# Mutations in a minibinder against flagellar protein FliS

The target is the flagellar protein FliS from Clostridiaceae.

Target sequence: MESGNNIKNAEYIDKIDIVQKYIEKAWKSFILCEFDSGMKYFGNIMAGLDEIITCIANINNKLKLNININYMLEILQKLEKSITIKDYVYSADLLKYEIDPILRKWKELLA

Starting binder, our first template: MTADELLQERIDQLREIAAKGDEDMKQAVQAAIVIVRLIVIVERESGATDEEVGEAIDAYFNDYKN

Structure prediction before any mutation:
């Protein structure tokens, strides 16, 4: 009976994997001061999160999963402010060391 | 106006800003859209009324305008 849920969860896990690859690319770009490339990868990250978040929230609510969405909101607000003031080192840190671990936890809960 | 209608109106306003902006602005707007969607989700999970959700949306966007 969980075959259908496993297929949908695998889809979301794949989408998270894609976002995590863009996080690595954005992090490397920002650390190397390649800011145009970093901002392009940042856009890919935000687009991927937009796809994931409404689906994850619906699954979390319906299946009573313990996916912590509040912490992602907190970190994204810091990230948005960091990007706005062009603090790309802090942006890279937030992506690599805060957002990526949150996504890893989401994948564990979906598995 | 419902919170969902308000949300869509504010997202449309952000997209108009992005259409006129450079690439940095377009990417910042994408982040703002993700953030406001999360705000709505978090407020609703906390039991907020539709009016309270709308207030949270505008609190976020008033911060931006200032």
């Amino acid at each position: 009976m969980e075959s259908g849920n496993n297929i949908k969860n695998a889809e979301y896990i794949d989408k998270i994997d894609i976002v995590q690859k863009y996080i690595e690319k954005a992090w490397k770009s920002f650390i190397l001061c390649e800011f145009d490339s970093g901002m392009k990868y940042f856009g890919n990250i935000m687009a991927g999160l937009d796809e994931i978040i409404t689906c994850i929230a619906n699954i979390n609510n319906k299946l009573k999963l313990n996916i912590n969405i509040n912490y992602m909101l907190e970190i994204l607000q810091k990230l948005e402010k960091s990007i706005t003031i062009k603090d790309y080192v802090y942006s890279a840190d937030l992506l690599k060391y805060e957002i990526d671990p949150i996504l890893r936890k989401w994948k564990e809960l979906l598995a | 106006m419902t919170a969902d209608e308000l949300l869509q109106e504010r997202i449309d306003q952000l997209r108009e800003i992005a259409a006129k902006g450079d690439e940095d602005m377009k990417q910042a707007v994408q982040a703002a859209i993700v953030i406001v969607r999360l705000i709505v989700i978090v407020e609703r999970e906390s039991g907020a009324t539709d009016e309270e959700v709308g207030e949270a949306i505008d609190a976020y966007f008033n911060d931006y305008k200032n």

All structures and outcomes here come from computation, and none from experiment.

## Design 1: E45H

Glu45, in binder helix 2, only grazes the target's Ala57, Asn60 and Ile69. Imagine a design that differs from the template only by E45H. How does its affinity compare?

Result: Predicted affinity is far lower. His45 finds no lasting partner, but losing such faint contacts hardly explains so large a drop.

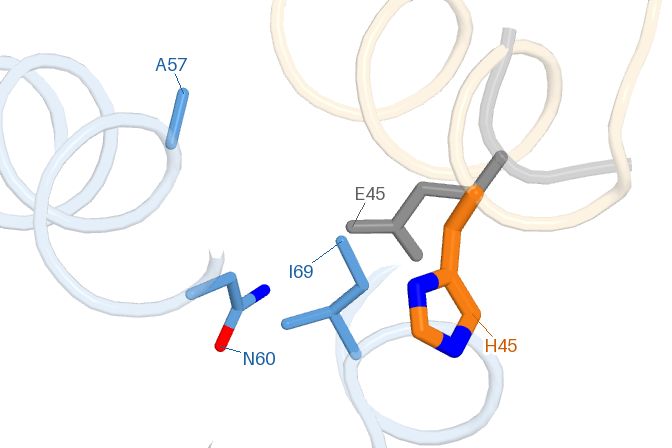
E45H near target Ala57, Asn60 and Ile69, with the old side chain gray, the new one orange and target residues blue. In every panel, a dashed line is a polar contact in that particular model; the text goes by what most predictions agree on, which may be fewer bonds.

## Design 2: A31T and I35M

In helix 2, Ala31 nestles against the target's Phe42, Met46 and Glu80, and Ile35 against its Leu76, Gln77 and Glu80. Do A31T and I35M together leave binding intact?

Result: No, they severely impair predicted binding. Thr31 keeps only Met46, and Met35 trades Glu80 for target Leu73. Binder Gln30 gains a hydrogen bond to target Asp50, but binder Asp24 loses its salt bridge to target Lys86. The new shapes may shift the helix, though we cannot single out either mutation.

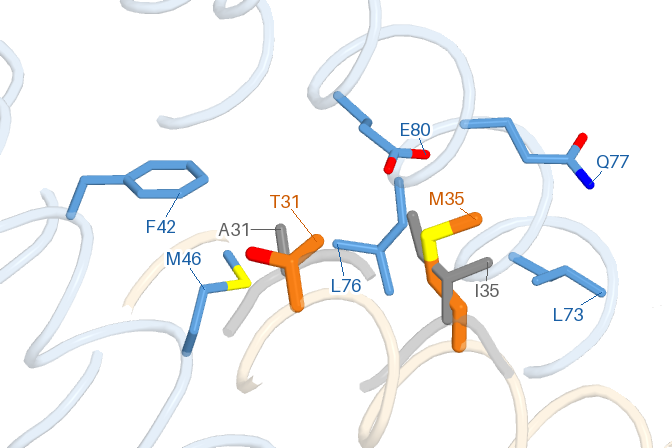
A31T and I35M with target Phe42, Met46, Leu73, Leu76, Gln77 and Glu80.

## Design 3: V34F

Val34, in helix 2, rests against the target's Met46, Leu49 and Asp50. If we make V34F, does binding suffer?

Result: Yes, modelled binding suffers greatly. Phe34 keeps those neighbors and reaches target Leu76, while binder Gln30 comes off Met46. The ring is probably too bulky to fit without disturbing its surroundings.

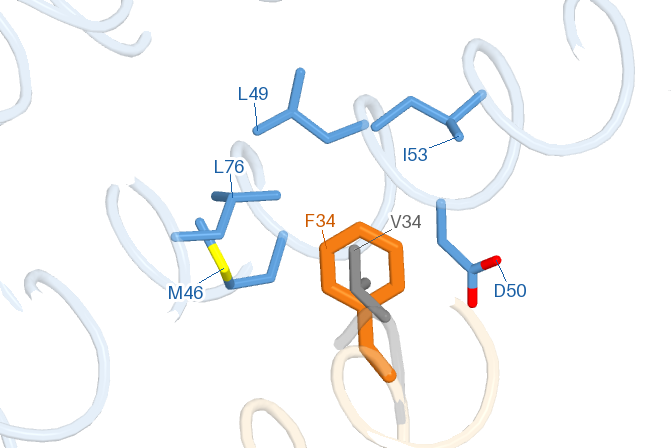
V34F among target Met46, Leu49, Asp50, Ile53 and Leu76.

## Design 4: Q30Y and A31P

Gln30, in helix 2, leans on target Met46, which binder Ala31 also touches along with target Phe42 and Glu80. Is Q30Y with A31P predicted to improve on the template?

Result: No, the two are roughly equal, so the template stays. Tyr30 adds target Gly43, Pro31 keeps alanine's partners, and binder Tyr60 gains a hydrogen bond to Glu80. Proline tends to strain helices, so a cost may be cancelling a gain.

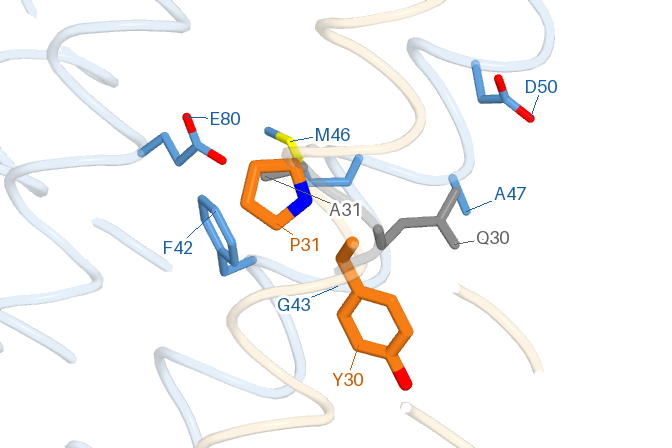
Q30Y and A31P beside target Phe42, Gly43, Met46 and Glu80.

## Design 5: Q30V and I35A

Recall that binder Gln30 touches target Met46, while Ile35 meets the target's Leu76, Gln77 and Glu80. Are Q30V and I35A likely to compromise the binder's hold?

Result: Yes, the predicted hold is far weaker. No reliable bound arrangement emerges, so we have no contacts to interpret. Alanine could leave a cavity, but this pair cannot tell us which mutation matters.

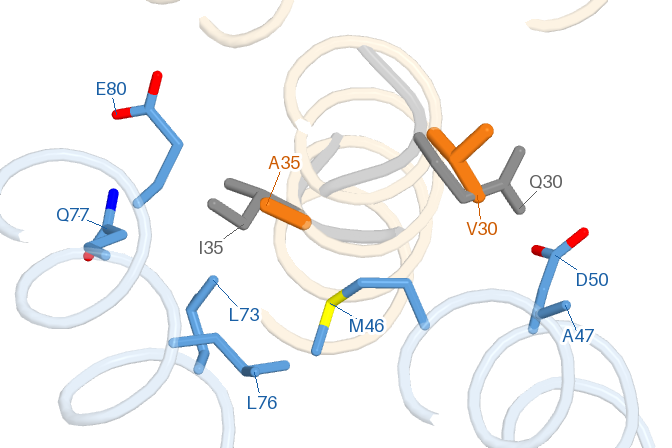
Q30V and I35A laid onto the template's pose, near target Met46, Asp50, Leu76, Gln77 and Glu80.

## Design 6: Q30V

Now imagine Q30V alone, replacing the glutamine that lies against target Met46. How does affinity compare with the template's?

Result: Computed affinity is far lower, so the previous drop need not come from I35A. Val30 still touches Met46, and the contacts offer no explanation. Perhaps a short side chain that branches next to the backbone suits this helical position poorly.

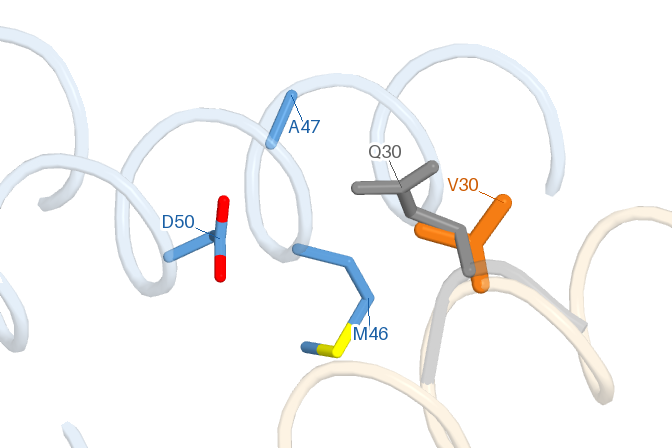
Q30V with target Met46, Ala47 and Asp50.

## Design 7: Q30K

Take the same Gln30, beside target Met46, and substitute lysine. Does Q30K leave binding intact?

Result: Yes, and it improves predicted binding, making this the new template. Lys30 spans the target's Gly43 and Met46. Target Glu80 gains a hydrogen bond from binder Tyr60 and loses touch with binder Ala31. A long, flexible, helix-friendly chain plausibly suits this surface. Design 4 gains similar contacts without improving, so they may be only part of the reason.

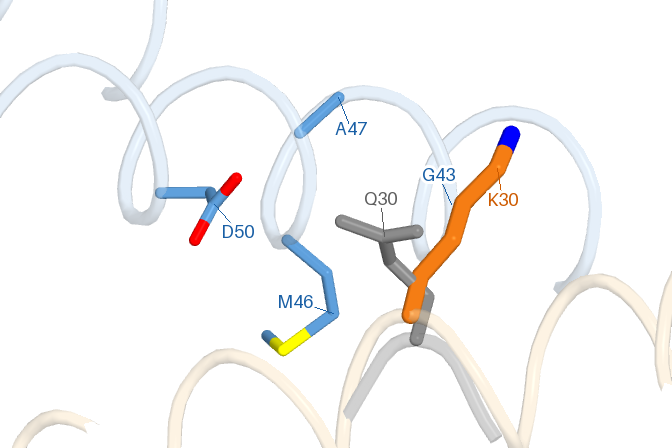
Q30K alongside target Gly43, Met46, Ala47 and Asp50.

## Design 8: I35E

In the new template, Ile35 still lies against the target's Leu76, Gln77 and Glu80. If we make I35E, does binding suffer?

Result: Yes, binding is predicted to suffer. Glu35 retains only Gln77 and brings a negative charge close to Glu80, which loses its contacts with binder Tyr60 and Tyr64. Although binder Leu38 picks up Leu76, repulsion and the loss of isoleucine's hydrophobic surface probably outweigh that.

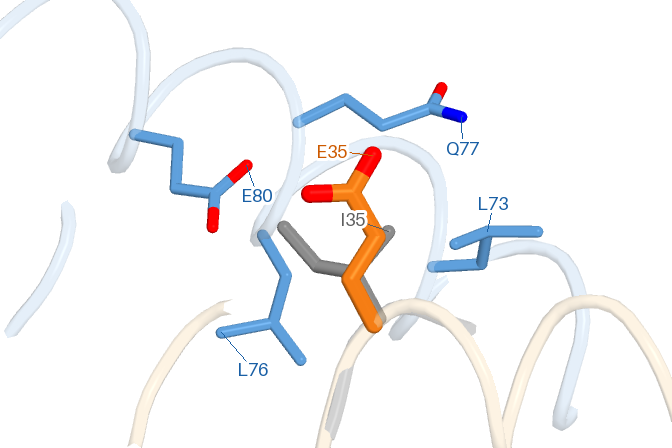
I35E facing target Leu73, Leu76, Gln77 and Glu80.

## Design 9: A28I and R37K

In helix 2, Ala28 has no stable target partner, while Arg37 lies against the target's Asp50 and Ile53, forming a salt bridge with the aspartate. Is A28I with R37K predicted to be an improvement?

Result: Yes, an improvement, and both join Q30K in the template. Ile28 reaches target Ile83, and Lys37 preserves the salt bridge and the Ile53 contact. Binder Gln27 now meets target Gly43, and binder Asp24 meets target Met39, though it also nears the like-charged target Asp36. The new isoleucine pairing is a plausible cause, but neither mutation is tested alone.

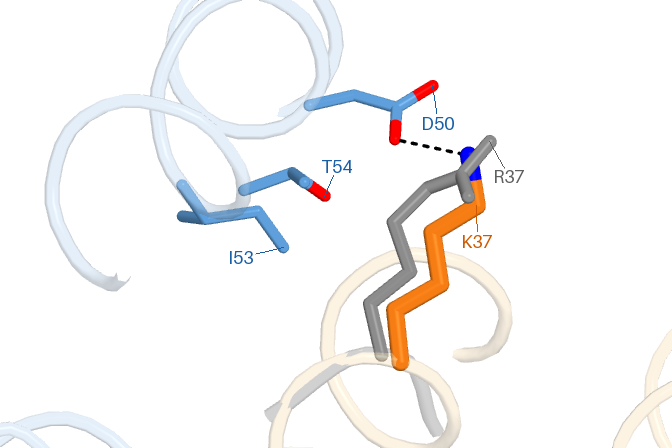
R37K with target Asp50, Ile53 and Thr54.

## Design 10: A32L

Ala32, in helix 2, just brushes target Glu80. Is A32L likely to compromise the binder's hold?

Result: Unlikely; the modelled hold stays about the same, and the template keeps alanine. Leu32 settles against Glu80, but binder Tyr60 loses its hydrogen bond there. The two effects may offset each other.

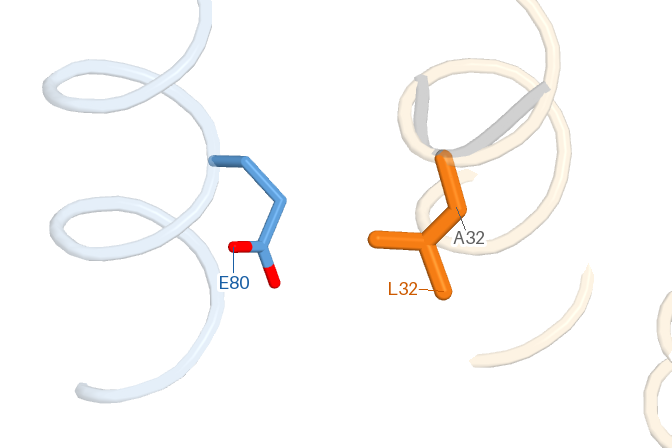
A32L next to target Glu80.

## Design 11: E45H

In the present template, Glu45 makes glancing contact with the target's Ala57 and Ile69. Imagine E45H on this background. How does affinity compare?

Result: Predicted affinity is roughly unchanged, and Glu45 stays. His45 rests on target Asn66 and hydrogen-bonds to it, and binder Asp24 is no longer close to target Asp36. Compare Design 1, where histidine finds no partner: a mutation's effect apparently depends on the sequence around it.

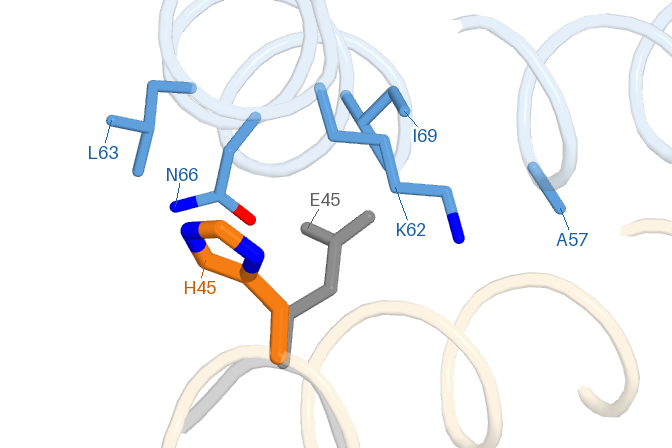
E45H near target Ala57, Lys62, Leu63, Asn66 and Ile69.

## Design 12: Y64F

Over in binder helix 3, Tyr64 leans against target Glu80. Does Y64F, which removes only the hydroxyl, leave binding intact?

Result: Yes, and computed binding improves, so Phe64 enters the template. The ring still meets Glu80, and no change in contacts explains the gain. Possibly the hydroxyl costs energy to withdraw from water and returns little.

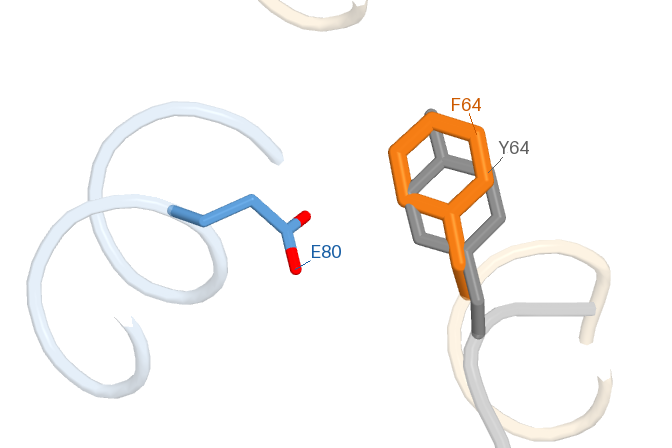
Y64F beside target Glu80.

## Design 13: Y60F

Tyr60, also in helix 3, hydrogen-bonds to target Glu80. If we make Y60F, does binding suffer?

Result: No, it is predicted to hold steady, and the template keeps tyrosine. Phe60 loses the bond and only skims target Gln77, while binder Ile41 slips off target Ile69. The bond seems to add little, perhaps because water can replace it.

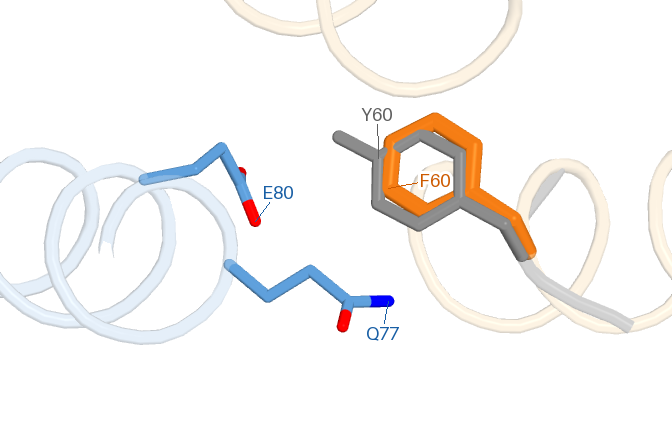
Y60F with target Gln77 and Glu80.

## Design 14: V42R

Val42, in helix 2, sits against the target's Ile69, Asn70 and Leu73. Is V42R predicted to improve on the template?

Result: No, it is roughly equal and is not carried forward. Arg42 keeps the same partners, probably using its hydrocarbon stem while its charge stays in water. Binder Val34, Lys37 and Leu38 add packing against target Ile53, Asp50 and Ile69, respectively, without net benefit.

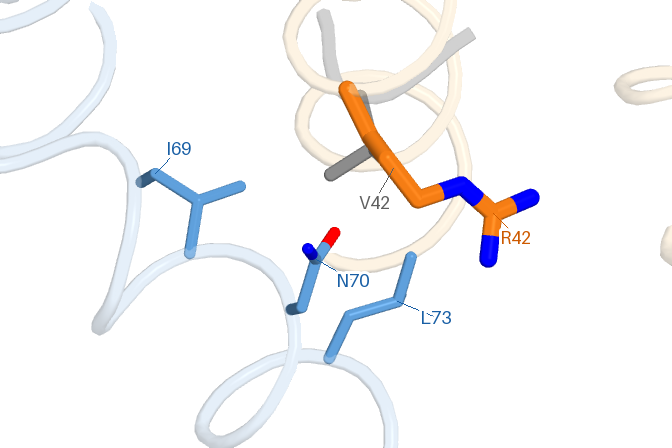
V42R among target Ile69, Asn70 and Leu73.

## Design 15: I33Y and L38V

In helix 2, Ile33 scarcely reaches target Asp50, while Leu38 presses against the target's Ile53 and Leu73. Are I33Y and L38V likely to compromise the hold?

Result: Unlikely; the expected hold is about the same, and neither is kept. Tyr33 lies against Asp50, and Val38 retains leucine's partners. Binder Ala31 regains target Glu80, but binder Val34, Lys37 and Ile41 lose target Leu49, Ile53 and Ile69, respectively. Both mutations may be neutral, or their effects may cancel.

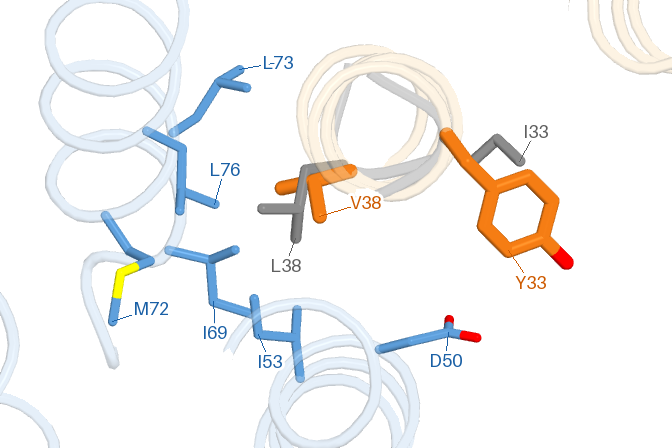
I33Y and L38V with target Asp50, Ile53, Ile69 and Leu73.

## Design 16: V42Q

Return to binder Val42 and its target neighbors Ile69, Asn70 and Leu73. With V42Q as the only difference, how does affinity compare?

Result: Predicted affinity is comparable, and valine stays. Gln42 keeps these neighbors and hydrogen-bonds to Asn70. The extra packing seen with V42R returns, but binder Ile41 leaves target Ala57, and binder Asp63 loses its salt bridge to target Lys81. The position appears tolerant of polar side chains that maintain its packing.

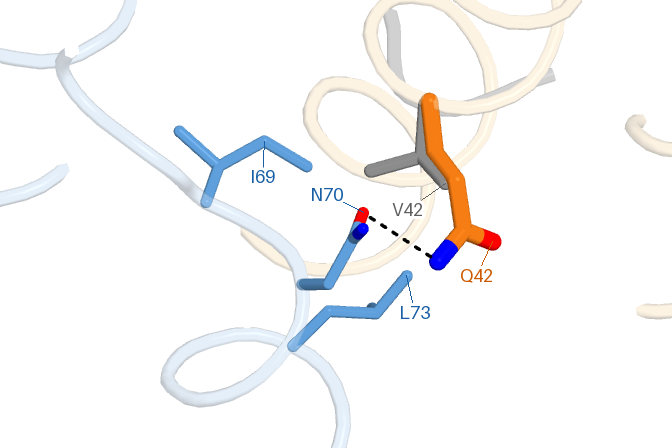
V42Q beside target Ile69, Asn70 and Leu73.

## What FliS wants from a binder

The best design carries A28I, Q30K, R37K and Y64F, and is predicted to bind far better than the start.

Final sequence: MTADELLQERIDQLREIAAKGDEDMKQIVKAAIVIVKLIVIVERESGATDEEVGEAIDAYFNDFKN

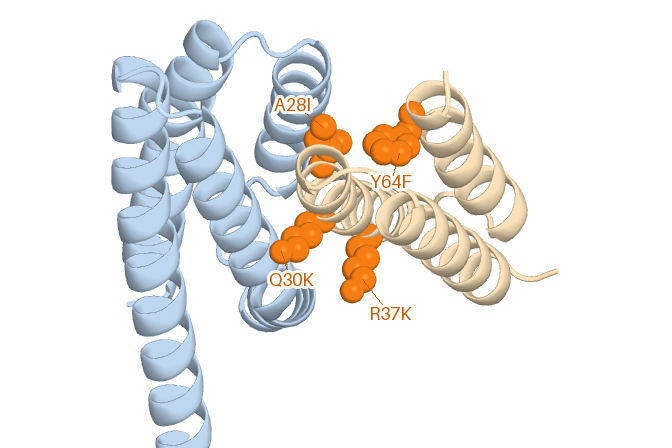
The whole final complex, with the target pale blue, the binder pale orange and side chains that differ from the start as orange spheres.

The predictions favor a hydrophobic face along binder helix 2. Ala31 and Val34 fit around the target's Phe42, Met46 and Leu49, while Ile35, Leu38, Ile39, Ile41 and Val42 cover its Ile53, Ala57, Ile69, Leu73 and Leu76. Binder Ile28 extends this face to target Ile83.

Around that face, they favor lysine at binder position 30 and phenylalanine at 64. The best design also has salt bridges from Asp24, Lys37 and Asp63 to the target's Lys86, Asp50 and Lys81, respectively. Binder positions 32, 42 and 60 tolerate the substitutions tried, so an added contact or hydrogen bond is no guarantee of better predicted binding.

In the binder, the predictions disfavor valine at 30, a bulky ring at 34, a negative charge at 35 beside target Glu80, and Thr31 combined with Met35. Histidine at 45 is neutral at best, and costly on the starting sequence.